The target is the crossover junction endodeoxyribonuclease RuvC from candidate phyla bacteria.

Target sequence: MIILGIDPGYDRCGFALLSKNISTSEFEVLDFGVITTNKNDIFQDRLCDLGNDISDIINKYSPTILAIEKMFWGANVNNAIRVAEARGVIEFLCRKSGCEIVEYAPTEIKSKLVGHGRAEKFQVQNVLQMRLGLQNIPQPDDAADALAIALLASEEMQN

Starting minibinder sequence: MIVVPPDAYDRVAERFQEEQGKRTRYSGIPGFGTASVHTDDPEDVAALQEIYERVLAEEEAAQQ

This is the structural model for those sequences.
Amino acid sequence: MIILGIDPGYDRCGFALLSKNISTSEFEVLDFGVITTNKNDIFQDRLCDLGNDISDIINKYSPTILAIEKMFWGANVNNAIRVAEARGVIEFLCRKSGCEIVEYAPTEIKSKLVGHGRAEKFQVQNVLQMRLGLQNIPQPDDAADALAIALLASEEMQN
Amino acid sequence: MIVVPPDAYDRVAERFQEEQGKRTRYSGIPGFGTASVHTDDPEDVAALQEIYERVLAEEEAAQQ
Repeated sequence: MIILGIDPGYDRCGFALLSKNISTSEFEVLDFGVITTNKNDIFQDRLCDLGNDISDIINKYSPTILAIEKMFWGANVNNAIRVAEARGVIEFLCRKSGCEIVEYAPTEIKSKLVGHGRAEKFQVQNVLQMRLGLQNIPQPDDAADALAIALLASEEMQN
Repeated sequence: MIVVPPDAYDRVAERFQEEQGKRTRYSGIPGFGTASVHTDDPEDVAALQEIYERVLAEEEAAQQ
């Protein structure tokens, strides 16, 4: 079972590929990173760059599950709309490739991994390091956030 | 692509965008503390490497 975790955004989009052996419950981190787009490009070209990178990831790793962070509304409505459009691109490409899609609220990720929804970033990062057996805390933060989303999905998707 | 320490990625990527007007993609290797920084155009790798070397030199100078 291969899970693509996504911390969505159009300026920066965190991604992580996590493999889980269903029989042994053992994990392997296949890849993680961050996709950026050029802030000086028109938004539609930024979406294309994001989509092309997501397509490359799908082609390389063949994930069966997309785990992605839910939207919530903040003070900047225009930014929220653009992030929703980027999420639409990601969900379309993953669903078209055959992925099941699971969504998590930011507080849900912290609550389920750390034990409370107001967890500090370093607490989430420590849980990642410990559960995945990593020597180093994952960097940058966008990539670590995506890995946390993928880990939660892998632990919740029994059967 | 070039290989950088993960804590240098943001500074290198930001400088590359400022000077060249181009984006990057970062891909980590789990547990190894390095980052692969990719460009859309492989001909830009030399410019990216030069920018990384300048960022390092600036950081060494700032430590004095």

Nothing here comes from a binding experiment: every structure and every outcome is a computed prediction.

## Round 1: R25T

What happens when R25, on the binder's second strand, becomes threonine?

Result: Little change is expected. The starting design has no reliable placement on the target, while in the variant T25 rests against target I35 and hydrogen-bonds to target D53. These contacts bring no clear advantage, so the starting design remains the parent, the best design so far and the basis for the next swap.

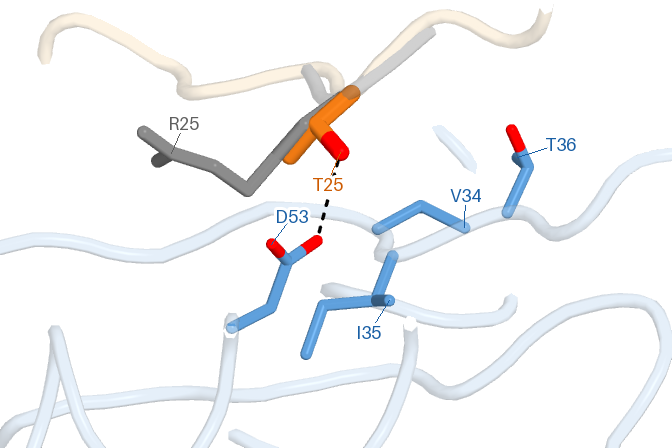
R25T near target V34, I35, T36 and D53, with the old side chain gray, the new one orange and target residues blue. In every panel, a dashed line is a polar contact in that particular model; the discussion ignores those that don't recur across predictions.

## Round 2: R23Q and Y26F

How does the binder fare with R23Q in a loop and Y26F on the second strand?

Result: The pair is expected to hurt and is dropped. One swap removes a positive charge and the other a hydroxyl group. Neither parent nor variant can be placed with confidence, so contacts cannot explain the difference.

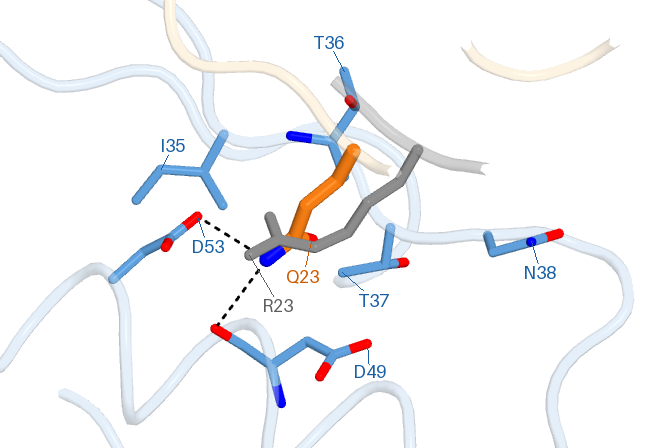
R23Q beside target T36, T37, N38, D49 and D53.

## Round 3: Q17N

Does shortening an amide side chain in the binder's first helix, through Q17N, make a difference?

Result: This swap is expected to help. The binder now has a defined position in the model, with N17 hydrogen-bonded to target N38. The shorter side chain may hold its amide at a suitable distance from that partner. Q17N is carried forward.

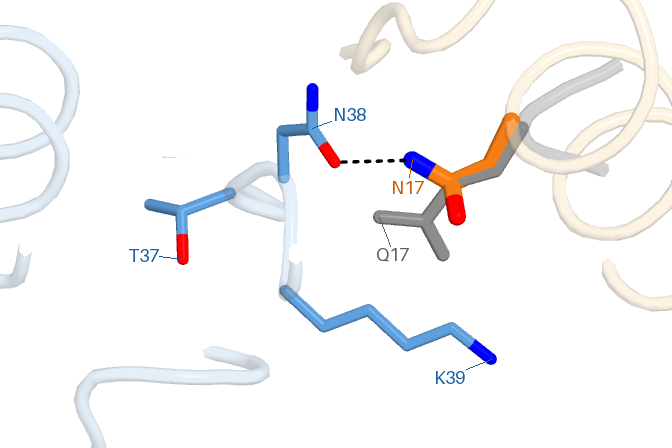
Q17N with target T37, N38 and K39.

## Round 4: V3E

What follows when V3E puts a negative charge on the binder's first strand?

Result: The glutamate is expected to help, and it joins the parent. Neither the old residue nor the new one keeps a lasting contact with the target, so the interface offers no direct explanation.

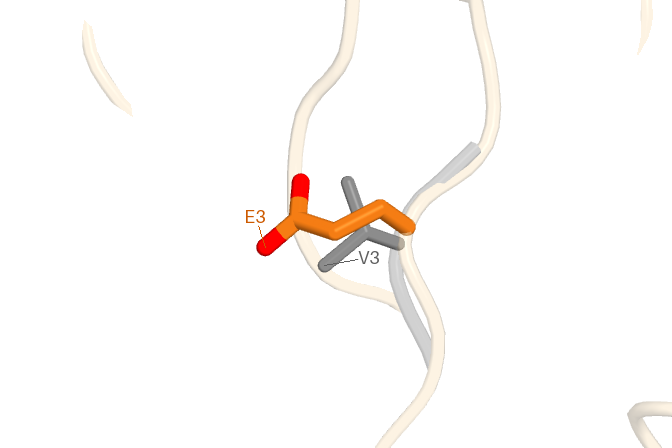
V3E, with no target residue near enough to draw.

## Round 5: Y26F

What does Y26F, on the binder's second strand, do by itself?

Result: Alone, it is expected to help and is kept. F26 preserves the tyrosine's backbone hydrogen bond with target V34 and its packing against target P140, and adds contact with target G33. A ring without the hydroxyl may settle better on this nonpolar patch. That casts suspicion on R23Q in round 2, although the parent was different then.

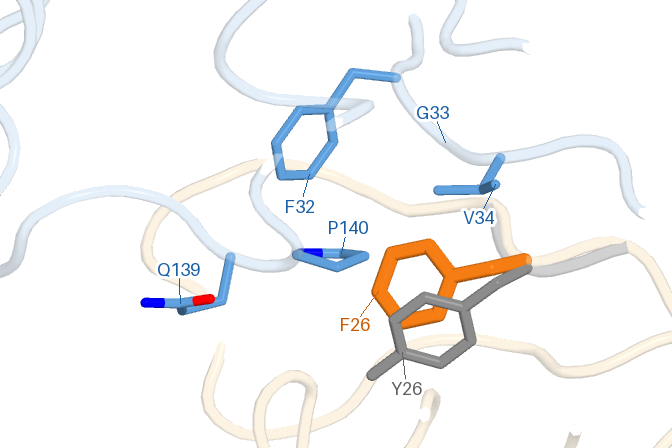
Y26F among target F32, G33, V34, Q139 and P140.

## Round 6: P6N

How does the design respond when P6N replaces a binder loop proline with asparagine?

Result: P6N is expected to hurt badly, so the proline stays. P6 lies against target Q139. N6 keeps that contact and adds a hydrogen bond to the same residue's backbone, while the backbone of binder G31 gains one to target N136. These contacts do not account for the setback, and they show that extra hydrogen bonds need not mean a better design.

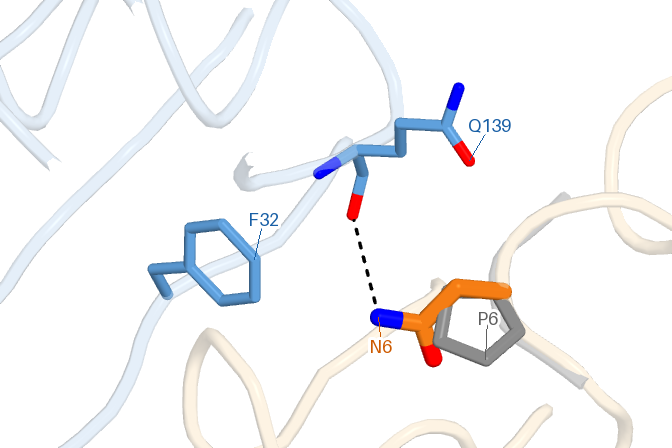
P6N next to target F32 and Q139.

## Round 7: R25K and S27D

What comes of making R25K and S27D together on the binder's second strand?

Result: Together they are expected to hurt greatly, and neither is kept. In the parent, R25 lies against target F15, I35 and D53 and forms a salt bridge with that aspartate, while S27 only grazes target F15, D31, F32 and G33. The variant has no dependable placement. Lysine lacks arginine's broad, flat tip, and D27 may repel target D31, but this round cannot separate the two effects.

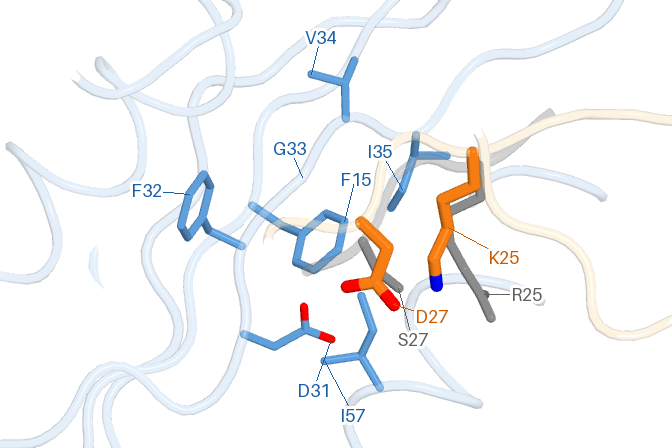
R25K and S27D facing target F15, D31, F32, G33, V34 and I35.

## Round 8: F32E and H38Y

What is the effect of F32E in a binder loop, combined with H38Y on the third strand?

Result: The combination is expected to help, and both swaps pass into the parent. Neither position holds a steady contact with the target before or after. Elsewhere, binder D40 is no longer close to the like charge of target D53, but binder D10 now approaches target D142. Trading one repulsion for another leaves the gain unexplained, and neither swap can claim it alone.

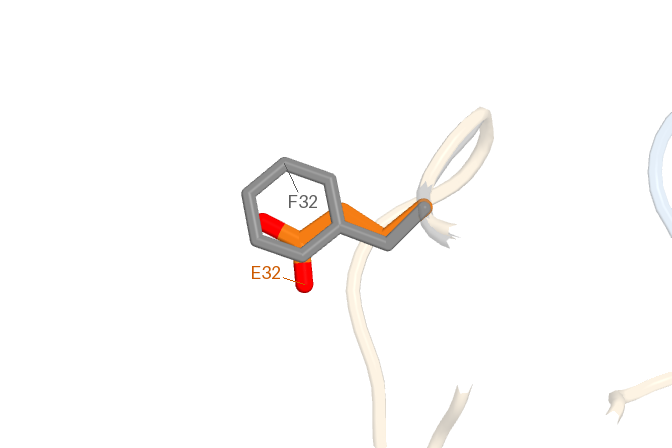
Binder swap F32E, with no target residue within drawing distance.

## Round 9: E18V, R23Y, R25A and I29V

Suppose the binder takes E18V in its first helix, R25A on its second strand, and R23Y and I29V in loops. What then?

Result: The set is expected to hurt severely and is discarded. The parent's R23 forms salt bridges with target D49 and D53, lies along target T36, T37 and N38, and hydrogen-bonds to the backbone of T36. Binder R25 also pairs with target D53, I29 touches target L30, and E18 has no regular partner. The variant cannot be placed reliably. Losing both arginines at an acidic patch is a likely cause, though no swap is isolated.

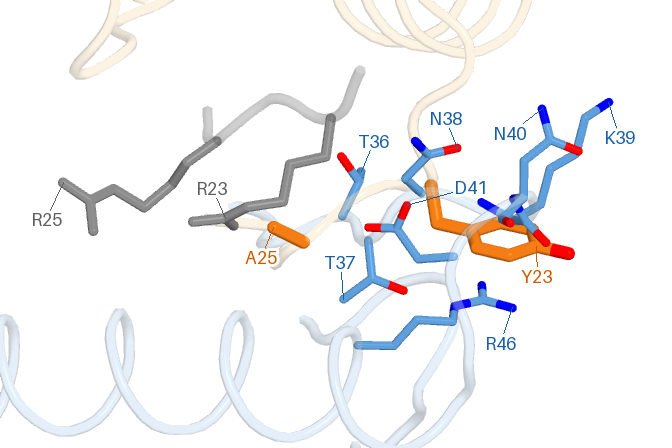
R23Y and R25A laid onto the parent's pose, near target T36, T37, N38, D41 and R46.

## Round 10: P30L

How does leucine compare with proline at binder loop position 30?

Result: P30L is expected to hurt a great deal, and P30 is retained. The proline nestles among target V29, F32, L134 and L147. Leucine keeps the other contacts but loses L147, and neighboring binder I29 comes away from target L30. Binder D10 also leaves target D142, which evidently does not compensate. The compact ring probably fits this hydrophobic hollow, or shapes the loop, better than a longer branched chain.

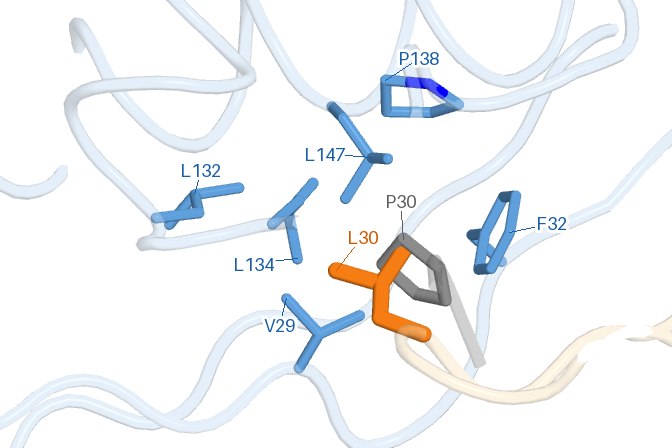
P30L surrounded by target V29, F32, L132, L134, P138 and L147.

## Round 11: S27D

What happens when S27D is the only swap on the binder's second strand?

Result: It is expected to hurt sharply and is rejected. In the current parent, S27 hydrogen-bonds to target D31; with aspartate there, the model finds no convincing placement. Replacing a hydrogen-bond donor with a negative charge beside another aspartate plausibly turns attraction into repulsion. This swap could be enough to explain round 7, leaving the effect of R25K unknown.

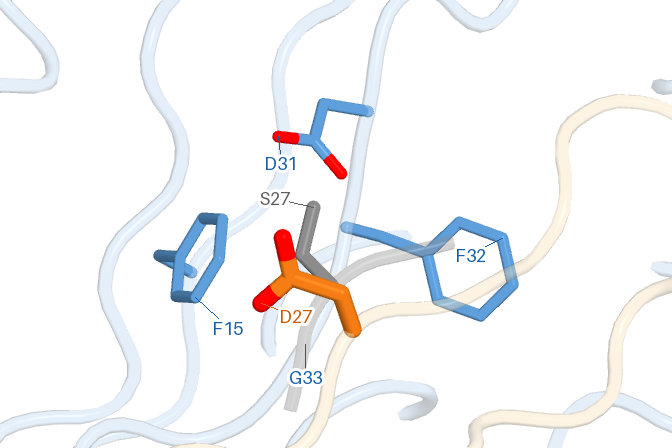
S27D alongside target F15, D31, F32 and G33.

## Round 12: R23H and G28Y

What do two new rings do, R23H in a binder loop and G28Y on the second strand?

Result: These swaps are expected to hurt, so the parent stands. H23 touches target T37, D49 and D53, but a hydrogen bond to D53 replaces arginine's salt bridges. Y28 keeps the backbone pairing with target F32 and leans on that residue, yet loses glycine's backbone hydrogen bond to target D31. Among other shifts, binder Y9 gains a hydrogen bond to target T36 while binder T24 loses one. The missing salt bridges may matter most, but either swap could contribute.

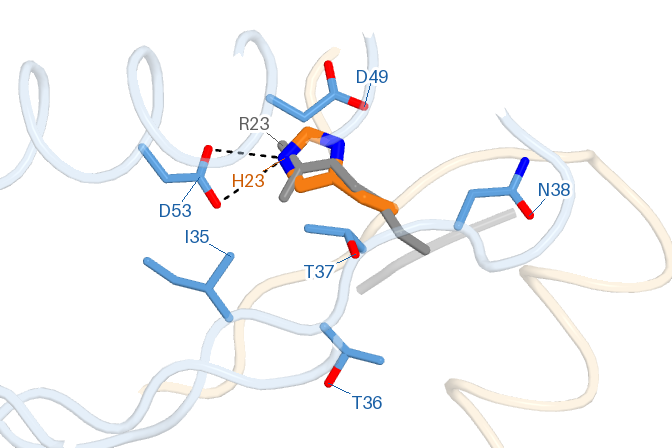
R23H near target T36, T37, N38, D49 and D53.

## Round 13: Y9F

Does it matter if Y9F removes a hydroxyl group from the binder's first helix?

Result: The swap is expected to hurt and is not adopted. Y9 sits against target V34 and P140, whereas F9 sits against target V34 and T36. Binder I29 also loses touch with target L30, and the backbone of binder G31 gains a hydrogen bond to target N136. The lost packing may play a part, but the contacts give no firm reason.

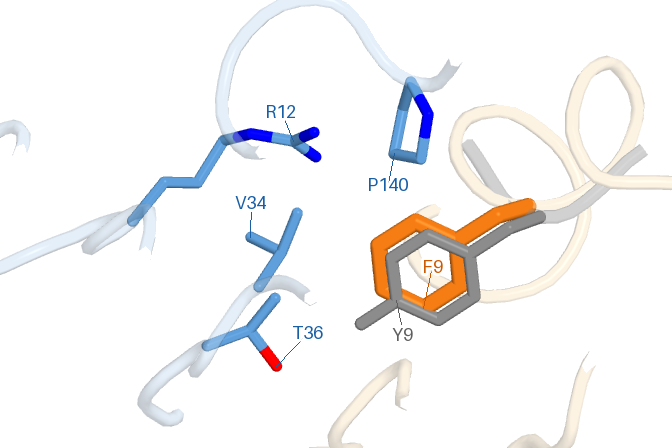
Y9F with target R12, V34, T36 and P140.

## Round 14: E18A and R25E

How does the binder do with E18A in its first helix and R25E on its second strand?

Result: This pair is expected to hurt heavily and is set aside. The variant has no trustworthy position on the target. E18 makes no lasting contact in the parent, so the likelier cause is R25E, which puts a negative charge where arginine pairs with target D53 and covers target F15 and I35. An effect of E18A cannot be excluded.

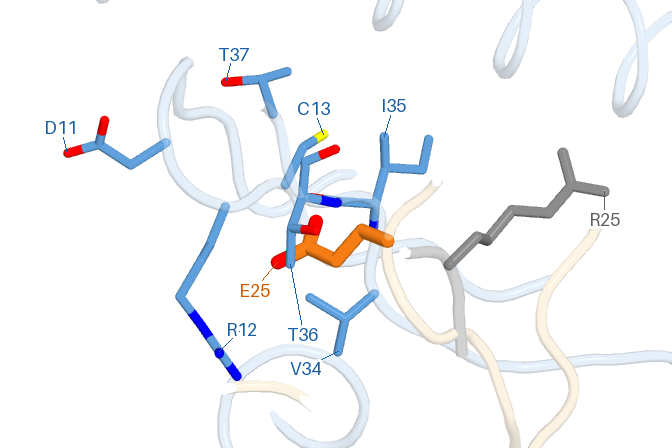
R25E overlaid on the parent's pose, with target D11, R12, V34, I35 and T36.

## Round 15: Y9N and R23I

What if Y9N puts a small polar residue in the binder's first helix while R23I puts a hydrophobic one in a loop?

Result: The two are expected to hurt considerably, and the parent is unchanged. No reliable placement remains. Isoleucine cannot reproduce the salt bridges from R23 to target D49 and D53, and asparagine lacks the ring that rests on target V34 and P140. Either loss could contribute.

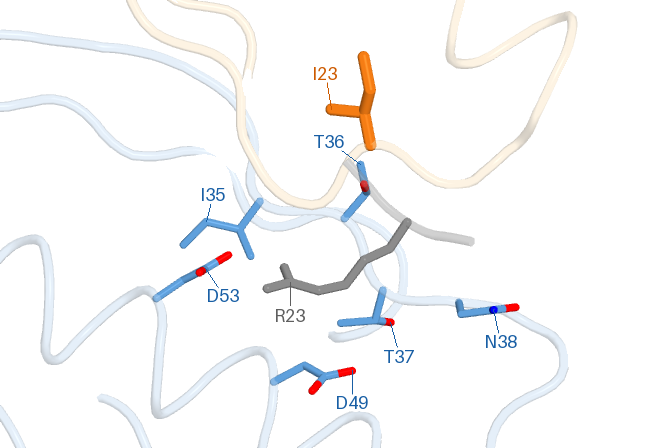
R23I beside target I35, T36, T37, N38, D49 and D53.

## Round 16: R23E

What does reversing the charge at binder loop position 23 do?

Result: R23E is expected to hurt by a wide margin, so arginine stays. The model can no longer place the binder with confidence. Glutamate would face target D49 and D53, the very residues with which R23 forms salt bridges, making repulsion a reasonable inference. Every variant that replaces R23 fares worse than its parent, and this one isolates the position.

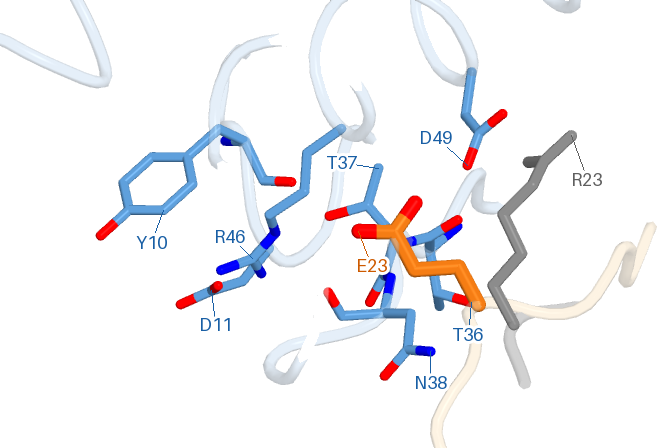
R23E superimposed on the parent's pose, near target T36, T37, N38, R46 and D49.

## Round 17: P5D, P6E, A8V and Y9V

What is the outcome of P5D on the binder's first strand, P6E and A8V in the following loop, and Y9V in the first helix?

Result: The group is expected to help, and all four swaps are kept. None of the new residues holds a steady target contact, so P6 on target Q139 and Y9 on target V34 and P140 are given up. Instead, binder D10 settles against target P140 and leaves the like charge of target D142, while binder F26 gains packing on target V34 and binder S27 on target F15. Binder R23 loses its hydrogen bond to the backbone of target T36, and F26 its contact with target G33. The binder may be seating itself better overall, but no single swap can be credited.

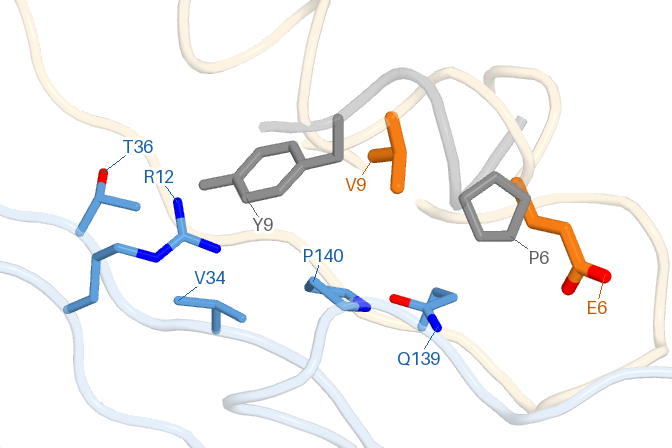
Y9V and P6E with target R12, V34, T36, Q139 and P140.

## The best design and what the target favors

The round 17 design is the best overall and is predicted to be far better than the start. It carries V3E, P5D, P6E, A8V, Y9V, Q17N, Y26F, F32E and H38Y.

Final sequence: MIEVDEDVVDRVAERFNEEQGKRTRFSGIPGEGTASVYTDDPEDVAALQEIYERVLAEEEAAQQ

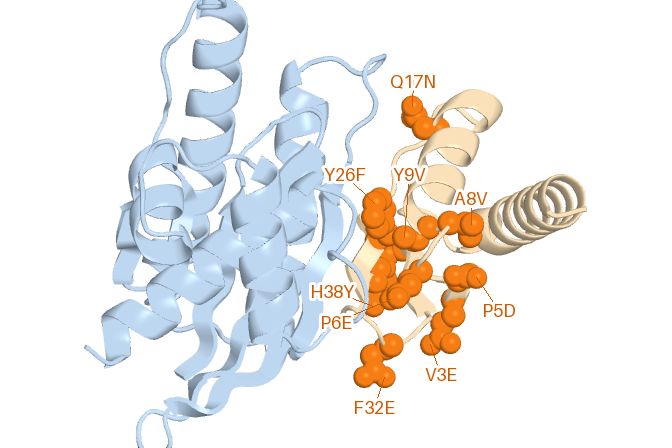
The whole final complex, with the target pale blue, the binder pale orange and side chains that differ from the start as orange spheres.

The predictions favor a binder that runs a strand along the target's own, with the backbones of binder T24, F26 and G28 hydrogen-bonded to those of target T36, V34 and F32. On this framework they favor arginine at binder positions 23 and 25, facing the acidic helix that bears target D49, D53 and D56. The case is firmest for R23, since the only lone swap of R25, to threonine, makes little difference in the poorly placed starting design.

The nonpolar patches are best served by phenylalanine at binder position 26, against target V34 and P140, and proline at position 30, against target V29, F32 and L134. Small, neutral hydrogen-bonding residues suit binder positions 17 and 27: asparagine for target N38 and serine for target D31. Binder D10 adds a salt bridge to target R12 in the final model, while binder D40 sits near the like charges of target D49 and D53; neither position is tested directly.

The predictions disfavor acidic residues at binder positions 23 and 27, and probably 25, where they would face target aspartates. They also disfavor leucine at position 30 and, as lone swaps, P6N and Y9F. Above all, they favor keeping the paired strand, its arginines and the compact proline just beyond it.